Antibody Fv design against a putative PIN family toxin

The site on this target, a putative toxin-antitoxin system toxin component of the PIN family from Bacteria candidate phyla, mixes nonpolar side chains with charges of both signs. A binder has to cover the former without stranding the latter away from water. All structures and changes in binding described here are computed, not measured.

Target: MRVVFDTNILISAFLWQKRLKLIYQAIRQNQLTPCFTKETWDEFLRALAYPKFKKQILKIGIAPDEITRLITSRYYFIPLTPEISVIKDDPSDNNILSAALVTKSEFIISGDRHLLSLKKFVDIPILSPQQFLKRFKKSKTQK

Starting Fv: VH: QVQLQQSDAELVKPGASVKISCKASGYSFFKHFMHWVKQKPEQGLEWIGYIEPWEPDTKYNEKFKGKATLTADKSSSTAYMQLNSLTSEDSAVYFCKMGWSEYWGQGTTLTVSS VL: DIVMTQSQKFMSTSLGNRVSVTCKASQNVQNLLAWFQQKPGQSPKTLIYSASIRASGVPDRFTGSGSGTDFTLTINNVQSEDLAEYFCQQLLSDPTTFGGGTKLEIK

A model of the two together, with the target as the first chain:
């Protein structure tokens, strides 16, 4: 299952594994394939250097290289990013929409109110992590 | 593998109602938006609306509000479109379409005749 | 609503030729445009999505180009099975809307 994550959700799944432990486990088990373009991947790498994430990285004792190696061993990456301007003056959110489009992702997982207010983008559902996990658990029992 | 099987053609009188079905097979019905599209003979395509069957959630083209009602049954993987107060303007072929996927139903011909 | 215009309702060509079907949007739809093929008595089939990405199983002789308001479907080396009607659809805003169609005929 191909999925685009907003940067903070994906980093949080690795660093604060309580609420998002199932997302981390699903990625590790190849049940979810995190999808990126060059722009969303570069943003992910920059965000790992943010002070708020550096503090937690030191606390749990994981190297940023270990996070990126796990992600790159599982991810689907398209270097091309078409320009999309659906959300006014928000390049980060538009890059997430563009990544979902070019990777043919099945879901967009975000905590961002602007993305969530769209509900969908070209028939790709935009869900909170909690909304997604509810669907994901039920899809596994229906198989 | 994915198939959308629509119900058979309908011949109905003005003022009646009809319910057209679209059964999905070959993958999980809850993952996708089901769209409905109208095609009049020798004319273009018109989007009627969609149903997202999980919530469920619906959205309609304003032109079809009050005319069409979209429902879904997750247990049978079937979407339904009910058309009310039929007139000759409703005579058309109606398609269901799996949203982002490239799958169309075979179409259901509706003929409204006095 | 965004109006999609296909100015040519009919086009004629010969086998092996190149033909271009055009579609114009009344406002910027970015890359959110799809192309469909419909043969007589059949349901539509998706050819191109996101303006230029071929759908699965679509031959390389079909190419899509353009962005914003002006879009082109190009069919290279036209084959007899390409005799069909071609529609564009914008996917940026609801209600999603279709062009009026272009019927391709072979002399």
């Amino acid at each position: 299952m191909r999925v685009v994550f907003d940067t903070n959700i994906l980093i949080s799944a690795f660093l604060w594994q309580k609420r998002l432990k199932l997302i981390y486990q699903a990625i590790r088990q190849n049940q979810l394939t995190p999808c990126f373009t060059k722009e969303t991947w570069d943003e992910f790498l920059r965000a790992l250097a943010y002070p708020k994430f550096k503090k937690q990285i030191l606390k749990i004792g994981i190297a940023p290289d270990e996070i990126t190696r796990l992600i790159t061993s599982r991810y689907y990456f398209i270097p091309l990013t078409p320009e999309i301007s659906v959300i006014k003056d928000d390049p980060s959110d538009n890059n997430i929409l563009s990544a979902a489009l070019v990777t043919k992702s099945e879901f967009i997982i975000s905590g961002d109110r602007h993305l969530l207010s769209l509900k969908k983008f070209v028939d790709i559902p935009i869900l909170s992590p909690q909304q997604f996990l509810k669907r994901f658990k039920k899809s596994k029992t229906q198989k | 593998q994915v198939q959308l099987q629509q119900s058979d053609a309908e011949l109905v009188k003005p003022g009646a109602s009809v319910k057209i079905s679209c059964k999905a097979s070959g993958y999980s019905f809850f993952k996708h938006f089901m769209h409905w599209v109208k095609q009049k003979p020798e004319q273009g395509l018109e989007w009627i609306g969609y149903i997202e069957p999980w919530e469920p959630d619906t959205k309609y083209n304003e032109k079809f509000k009050g005319k069409a009602t979209l429902t879904a049954d997750k247990s049978s993987s079937t979407a339904y479109m009910q058309l009310n107060s039929l007139t000759s303007e409703d005579s058309a072929v109606y398609f269901c379409k799996m949203g982002w996927s490239e799958y169309w139903g075979q179409g259901t011909t509706l003929t409204v005749s006095s | 609503d965004i109006v999609m215009t296909q100015s040519q309702k009919f086009m004629s060509t010969s086998l092996g030729n190149r033909v271009s079907v055009t579609c114009k949007a009344s406002q910027n739809v970015q890359n959110l445009l799809a192309w469909f093929q419909q043969k007589p008595g059949q349901s539509p089939k998706t050819l191109i999505y996101s303006a230029s990405i071929r759908a699965s199983g679509v031959p390389d002789r079909f190419t899509g180009s353009g962005s914003g308001t002006d879009f082109t479907l190009t069919i290279n080396n036209v084959q007899s099975e390409d005799l069909a009607e071609y529609f564009c659809q914008q996917l940026l805003s609801d209600p999603t809307t279709f062009g009026g169609g272009t019927k391709l005929e072979i002399k």

Binder residues are marked HC (heavy chain) or LC (light chain) and numbered sequentially along each chain; unmarked residues belong to the target. The template is the best design so far.

Step 1. Computationally, the binder carrying HC W100D + LC I53F binds better than the starting design. HC Trp100 packs on target Leu101 and Val122, whereas the aspartate only grazes Lys104 and Asp123. LC Ile53 has no steady contact, but the phenylalanine reaches Pro82 and Val102, nonpolar partners that suit a ring. LC Asn31 also gains a hydrogen bond to the Glu83 backbone. The mutations cannot be credited separately, and both enter the template.

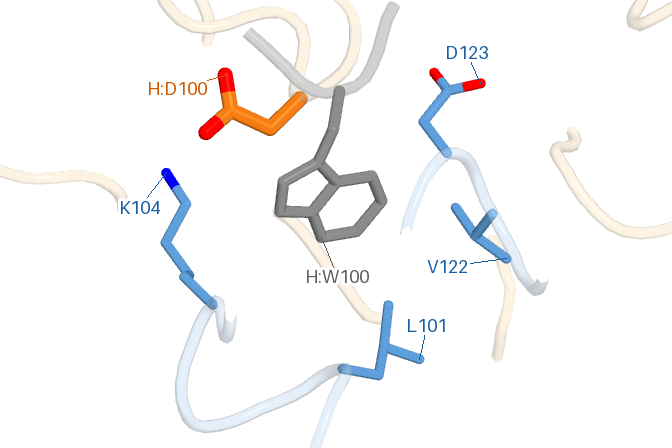
HC W100D near target Leu101, Lys104, Val122 and Asp123, with the old side chain gray, the new one orange and target residues blue. Each close-up shows one of several predicted models, with close polar atoms joined by dashes; some don't hold up in repeat predictions, and the text doesn't count them.

Step 2. With LC L91Y, the binder is predicted to hold the target far less firmly. LC Leu91 in CDR-L3 packs on target Val122; with tyrosine, the complex cannot be modelled reliably. The larger, polar-tipped ring may not fit there. Leucine stays.

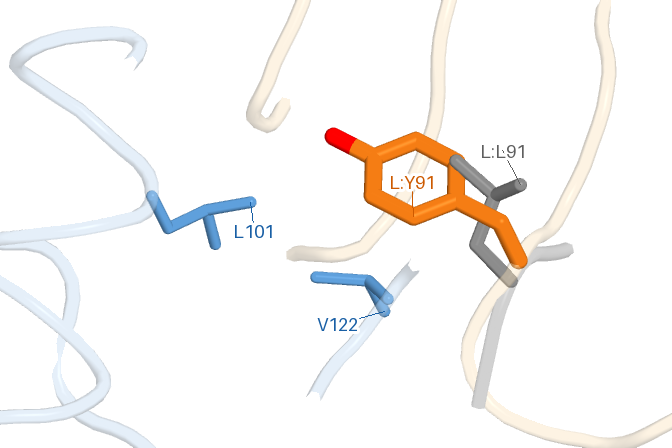
LC L91Y near target Leu101 and Val122.

Step 3. Introducing HC S28D + LC L91V greatly impairs predicted binding. HC Ser28 has no steady contact to lose, and no dependable pose emerges. Valine may be too short to replace LC Leu91 against target Val122, though the new charge could also be responsible. Neither is kept.

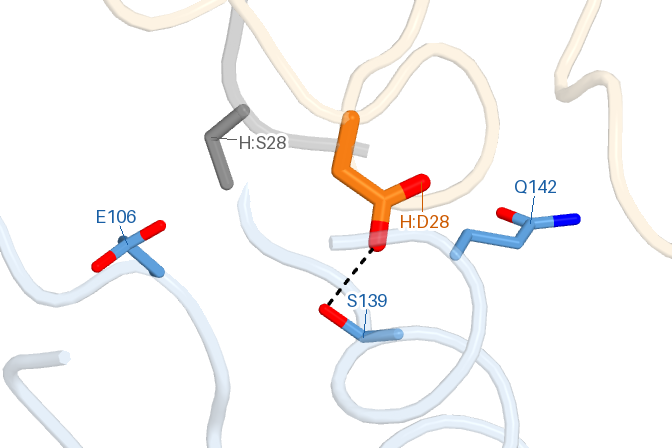
HC S28D near target Glu106, Ser139 and Gln142.

Step 4. HC G99Y + LC L91W renders the modelled binder less sticky toward the target. Large rings replace HC Gly99, which skims target Asp123, and LC Leu91 beside Val122. Crowding is plausible at either site, but the pose is too uncertain to tell. The template stands.

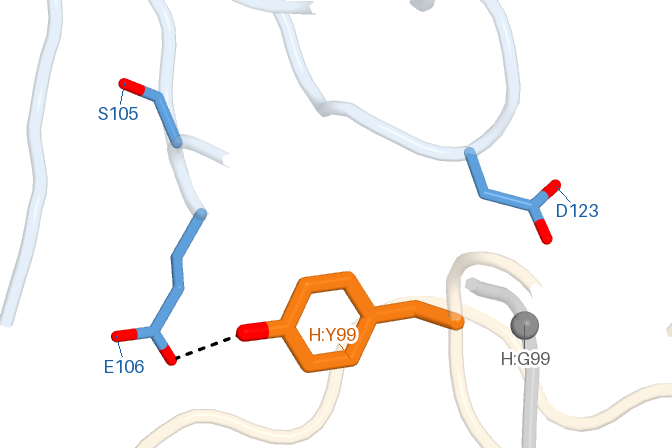
HC G99Y near target Ser105, Glu106 and Asp123.

Step 5. In the calculation, HC E55H + HC E102L compares very unfavorably with the template. HC Glu55 forms a salt bridge with target Arg135, and HC Glu102 with Lys104. The variant has no trustworthy pose, perhaps because neither replacement offers these cations a negative charge. Both glutamates stay.

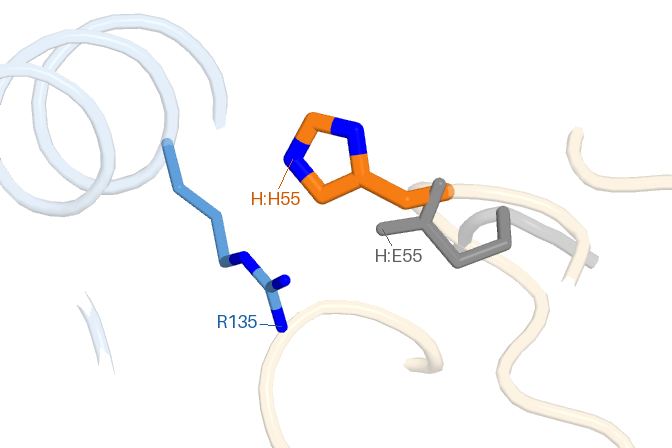
HC E55H near target Arg135.

Step 6. With HC F29S + HC F30Y, the binder is expected to hold the target about as firmly. HC Phe29 packs on target Ser139, a contact the serine loses. HC Phe30 lies against Met1, Phe107, Arg135 and Phe136; tyrosine keeps Met1 and Phe107 and picks up Ser139. This part of CDR-H1 seems able to rearrange at little cost. The template is unchanged.

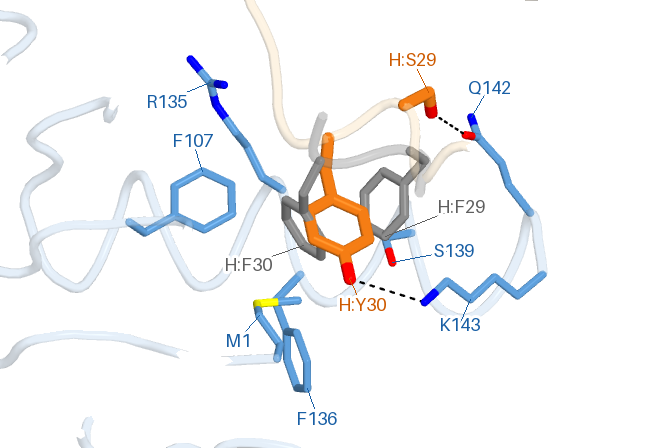
HC F29S + HC F30Y near target Met1, Phe107, Arg135, Phe136 and Ser139.

Step 7. For HC G99S, the computed verdict is essentially no change. Serine, like glycine, only brushes target Asp123, so a small side chain appears to fit. A new hydrogen bond from the HC Phe30 backbone to Arg135 brings no clear benefit, and glycine stays.

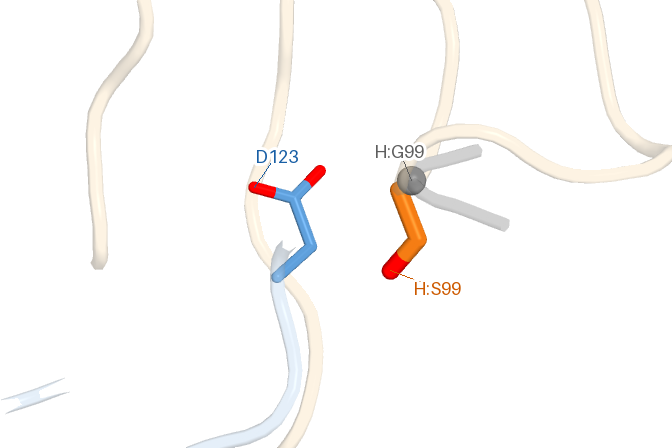
HC G99S near target Asp123.

Step 8. HC W54E + HC D100W makes the binder less adhesive in the prediction. HC Trp54 packs on target Arg135 and Lys138, whose long side chains suit an aromatic face. Glutamate matches their charge but offers much less surface. However, the return of tryptophan at HC 100, where aspartate grazes Lys104 and Asp123, may also matter, and no reliable pose settles the question. Both are dropped.

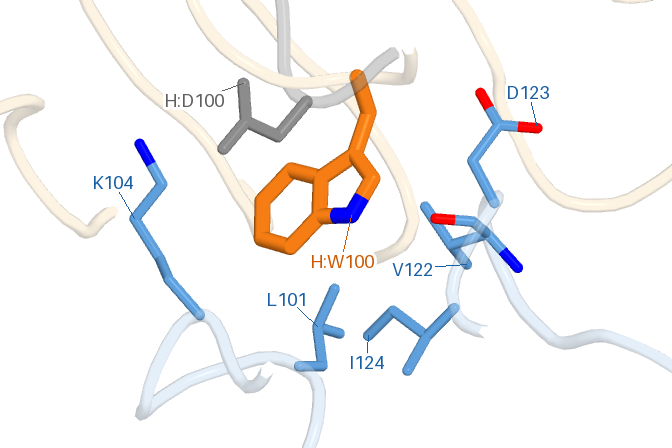
HC D100W near target Leu101, Lys104, Val122 and Asp123.

Step 9. Computationally, the binder carrying HC F30Y alone binds comparably to the template. The ring leaves target Met1, Phe107, Arg135 and Phe136 and rests on Gln142. That nonpolar packing thus seems dispensable for this residue. Phenylalanine stays.

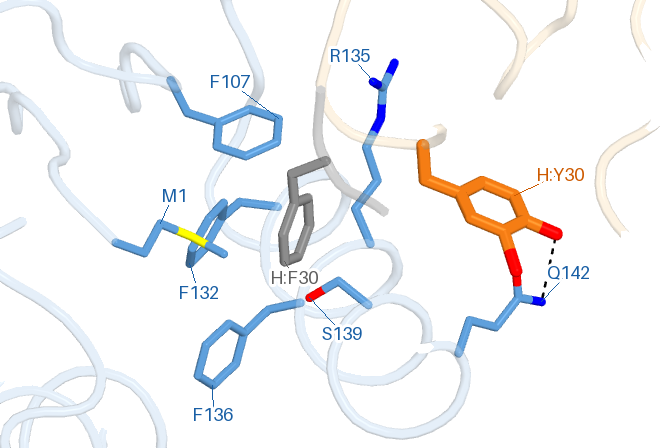
HC F30Y near target Met1, Phe107, Arg135, Phe136 and Gln142.

Step 10. With LC A55D, the binder is predicted to grip the target more firmly. LC Ala55 in CDR-L2 makes no steady contact, while aspartate forms a salt bridge with target Lys104. The added charge pairing probably explains the gain, and the mutation joins the template.

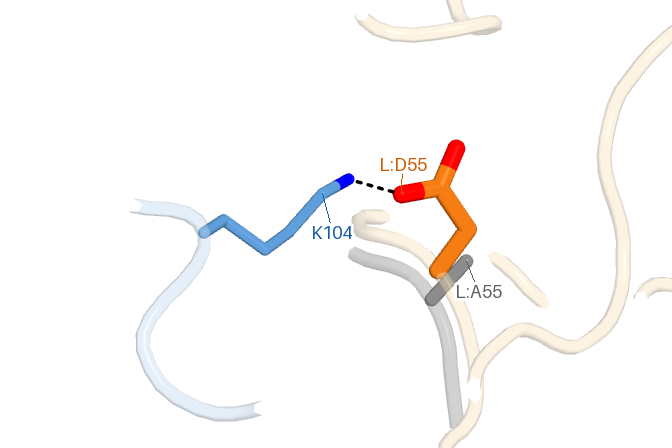
LC A55D near target Lys104.

Step 11. When HC K31N is introduced, computed binding improves. HC Lys31, salt-bridged to target Glu106 in the starting design, hardly reaches it in this template. The shorter, neutral asparagine packs on Phe107 and hydrogen-bonds to Ser139. HC His32 gains a hydrogen bond to Glu106, and HC Phe30 now packs on Lys138 and Gln142. A better-seated CDR-H1 apparently outweighs the loss of the bridge from HC Glu55 to Arg135. The mutation is kept.

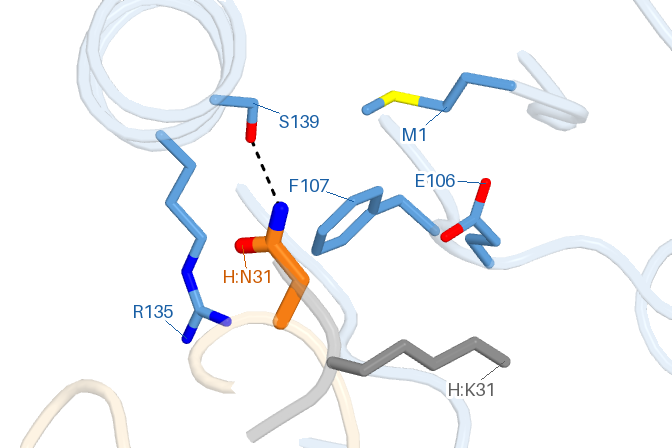
HC K31N near target Glu106, Phe107, Arg135 and Ser139.

Step 12. HC F30T leaves the modelled binder roughly as sticky as before. Phenylalanine packs on target Lys138, Ser139 and Gln142, whereas threonine merely skims Arg135. The ring evidently contributes less than its contacts suggest. The template stands.

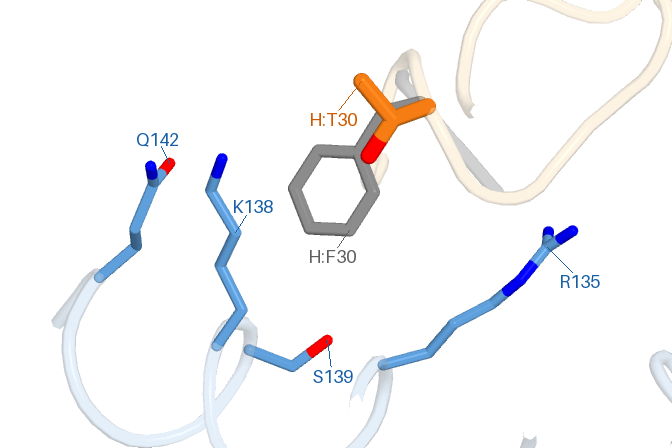
HC F30T near target Arg135, Lys138, Ser139 and Gln142.

Step 13. In the calculation, HC S28T + LC N31V compares favorably with the template. HC Ser28 only brushes target Ser139, while threonine, with its extra methyl group, packs on it. LC Asn31 by now just grazes Pro82, Glu83, Ile84 and Leu101, and valine does likewise, apart from Leu101. Closer packing or less polarity beside this loop could each help, and both mutations are carried forward.

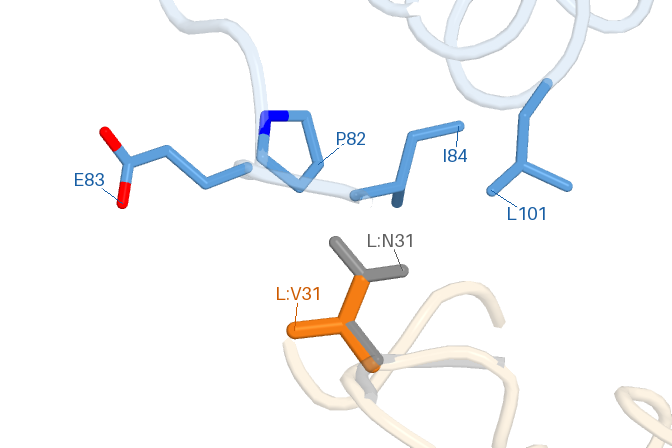
LC N31V near target Pro82, Glu83, Ile84 and Leu101.

Step 14. With HC H32K, the binder is expected to hold the target less firmly. Histidine packs on and hydrogen-bonds to target Glu106. Lysine forms a salt bridge there, and HC Glu55 regains its bridge to Arg135, but HC Phe30 and HC Asn31 both lose Ser139. The charge pairs seem not to repay the disturbed fit of CDR-H1. Histidine stays.

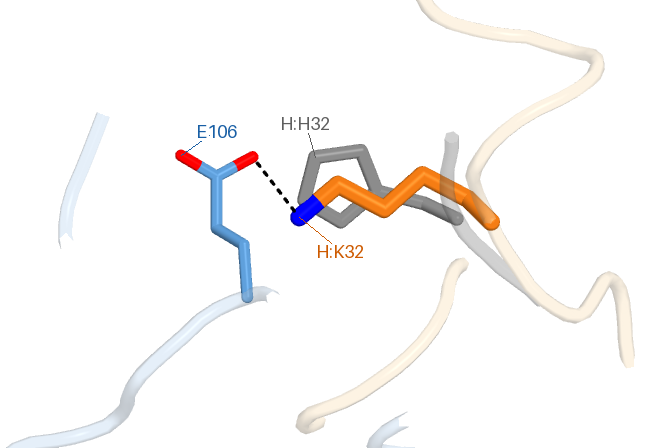
HC H32K near target Glu106.

Step 15. For HC F30T + LC V31G, the predicted verdict is impairment. Threonine again trades packing on target Lys138, Ser139 and Gln142 for a glancing contact with Arg135. Glycine gives up the valine's light contact with Pro82, Glu83 and Ile84, and LC Gln30 loses its packing on Ser85. Since HC F30T alone is neutral on the previous template, glycine is the likelier cause, perhaps by loosening CDR-L1. Neither is kept.

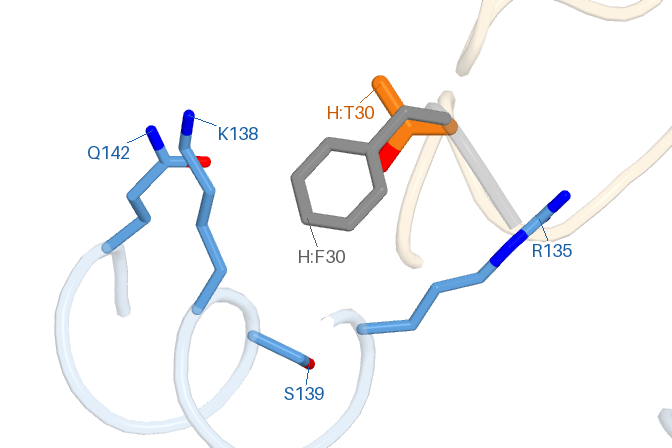
HC F30T near target Arg135, Lys138, Ser139 and Gln142.

The best design is that of step 13, carrying HC S28T + K31N + W100D and LC N31V + I53F + A55D. It is predicted to bind far better than the start, with a confidently modelled interface.

Final Fv: VH: QVQLQQSDAELVKPGASVKISCKASGYTFFNHFMHWVKQKPEQGLEWIGYIEPWEPDTKYNEKFKGKATLTADKSSSTAYMQLNSLTSEDSAVYFCKMGDSEYWGQGTTLTVSS VL: DIVMTQSQKFMSTSLGNRVSVTCKASQNVQVLLAWFQQKPGQSPKTLIYSASFRDSGVPDRFTGSGSGTDFTLTINNVQSEDLAEYFCQQLLSDPTTFGGGTKLEIK

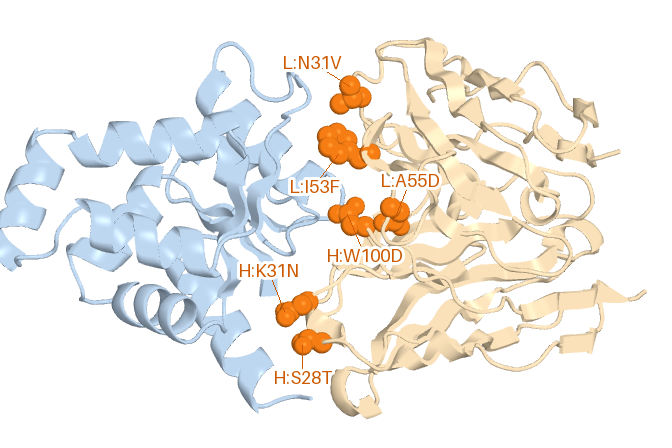
The final complex, with the target pale blue, the binder pale orange and side chains that differ from the start as orange spheres.

The predictions favor nonpolar cover for the target's nonpolar patch: LC Leu91 on Val122, LC Leu32 on Leu101 and Phe121, and LC Phe53 on Pro82 and Val102. They favor acids opposite target cations, with LC Asp55 at Lys104 and HC Glu52 at Arg135, and compact hydrogen-bonding residues in CDR-H1, with HC Asn31 at Ser139 and HC His32 at Glu106. HC Trp54 lies along the helix bearing Lys134, Arg135 and Lys138, while HC Phe33, HC His35 and HC Asp100 surround Asp123, although none of these is tested alone. HC 30 is tolerant, and HC 99 accepts glycine or serine.

The predictions disfavor lysine at HC 31 or HC 32 and tyrosine at LC 91. Less certainly, because the mutations come in pairs, they argue against other changes of size at LC 91, bulk at HC 99, glycine at LC 31, and removing HC Trp54 or the acids at HC 55 and HC 102.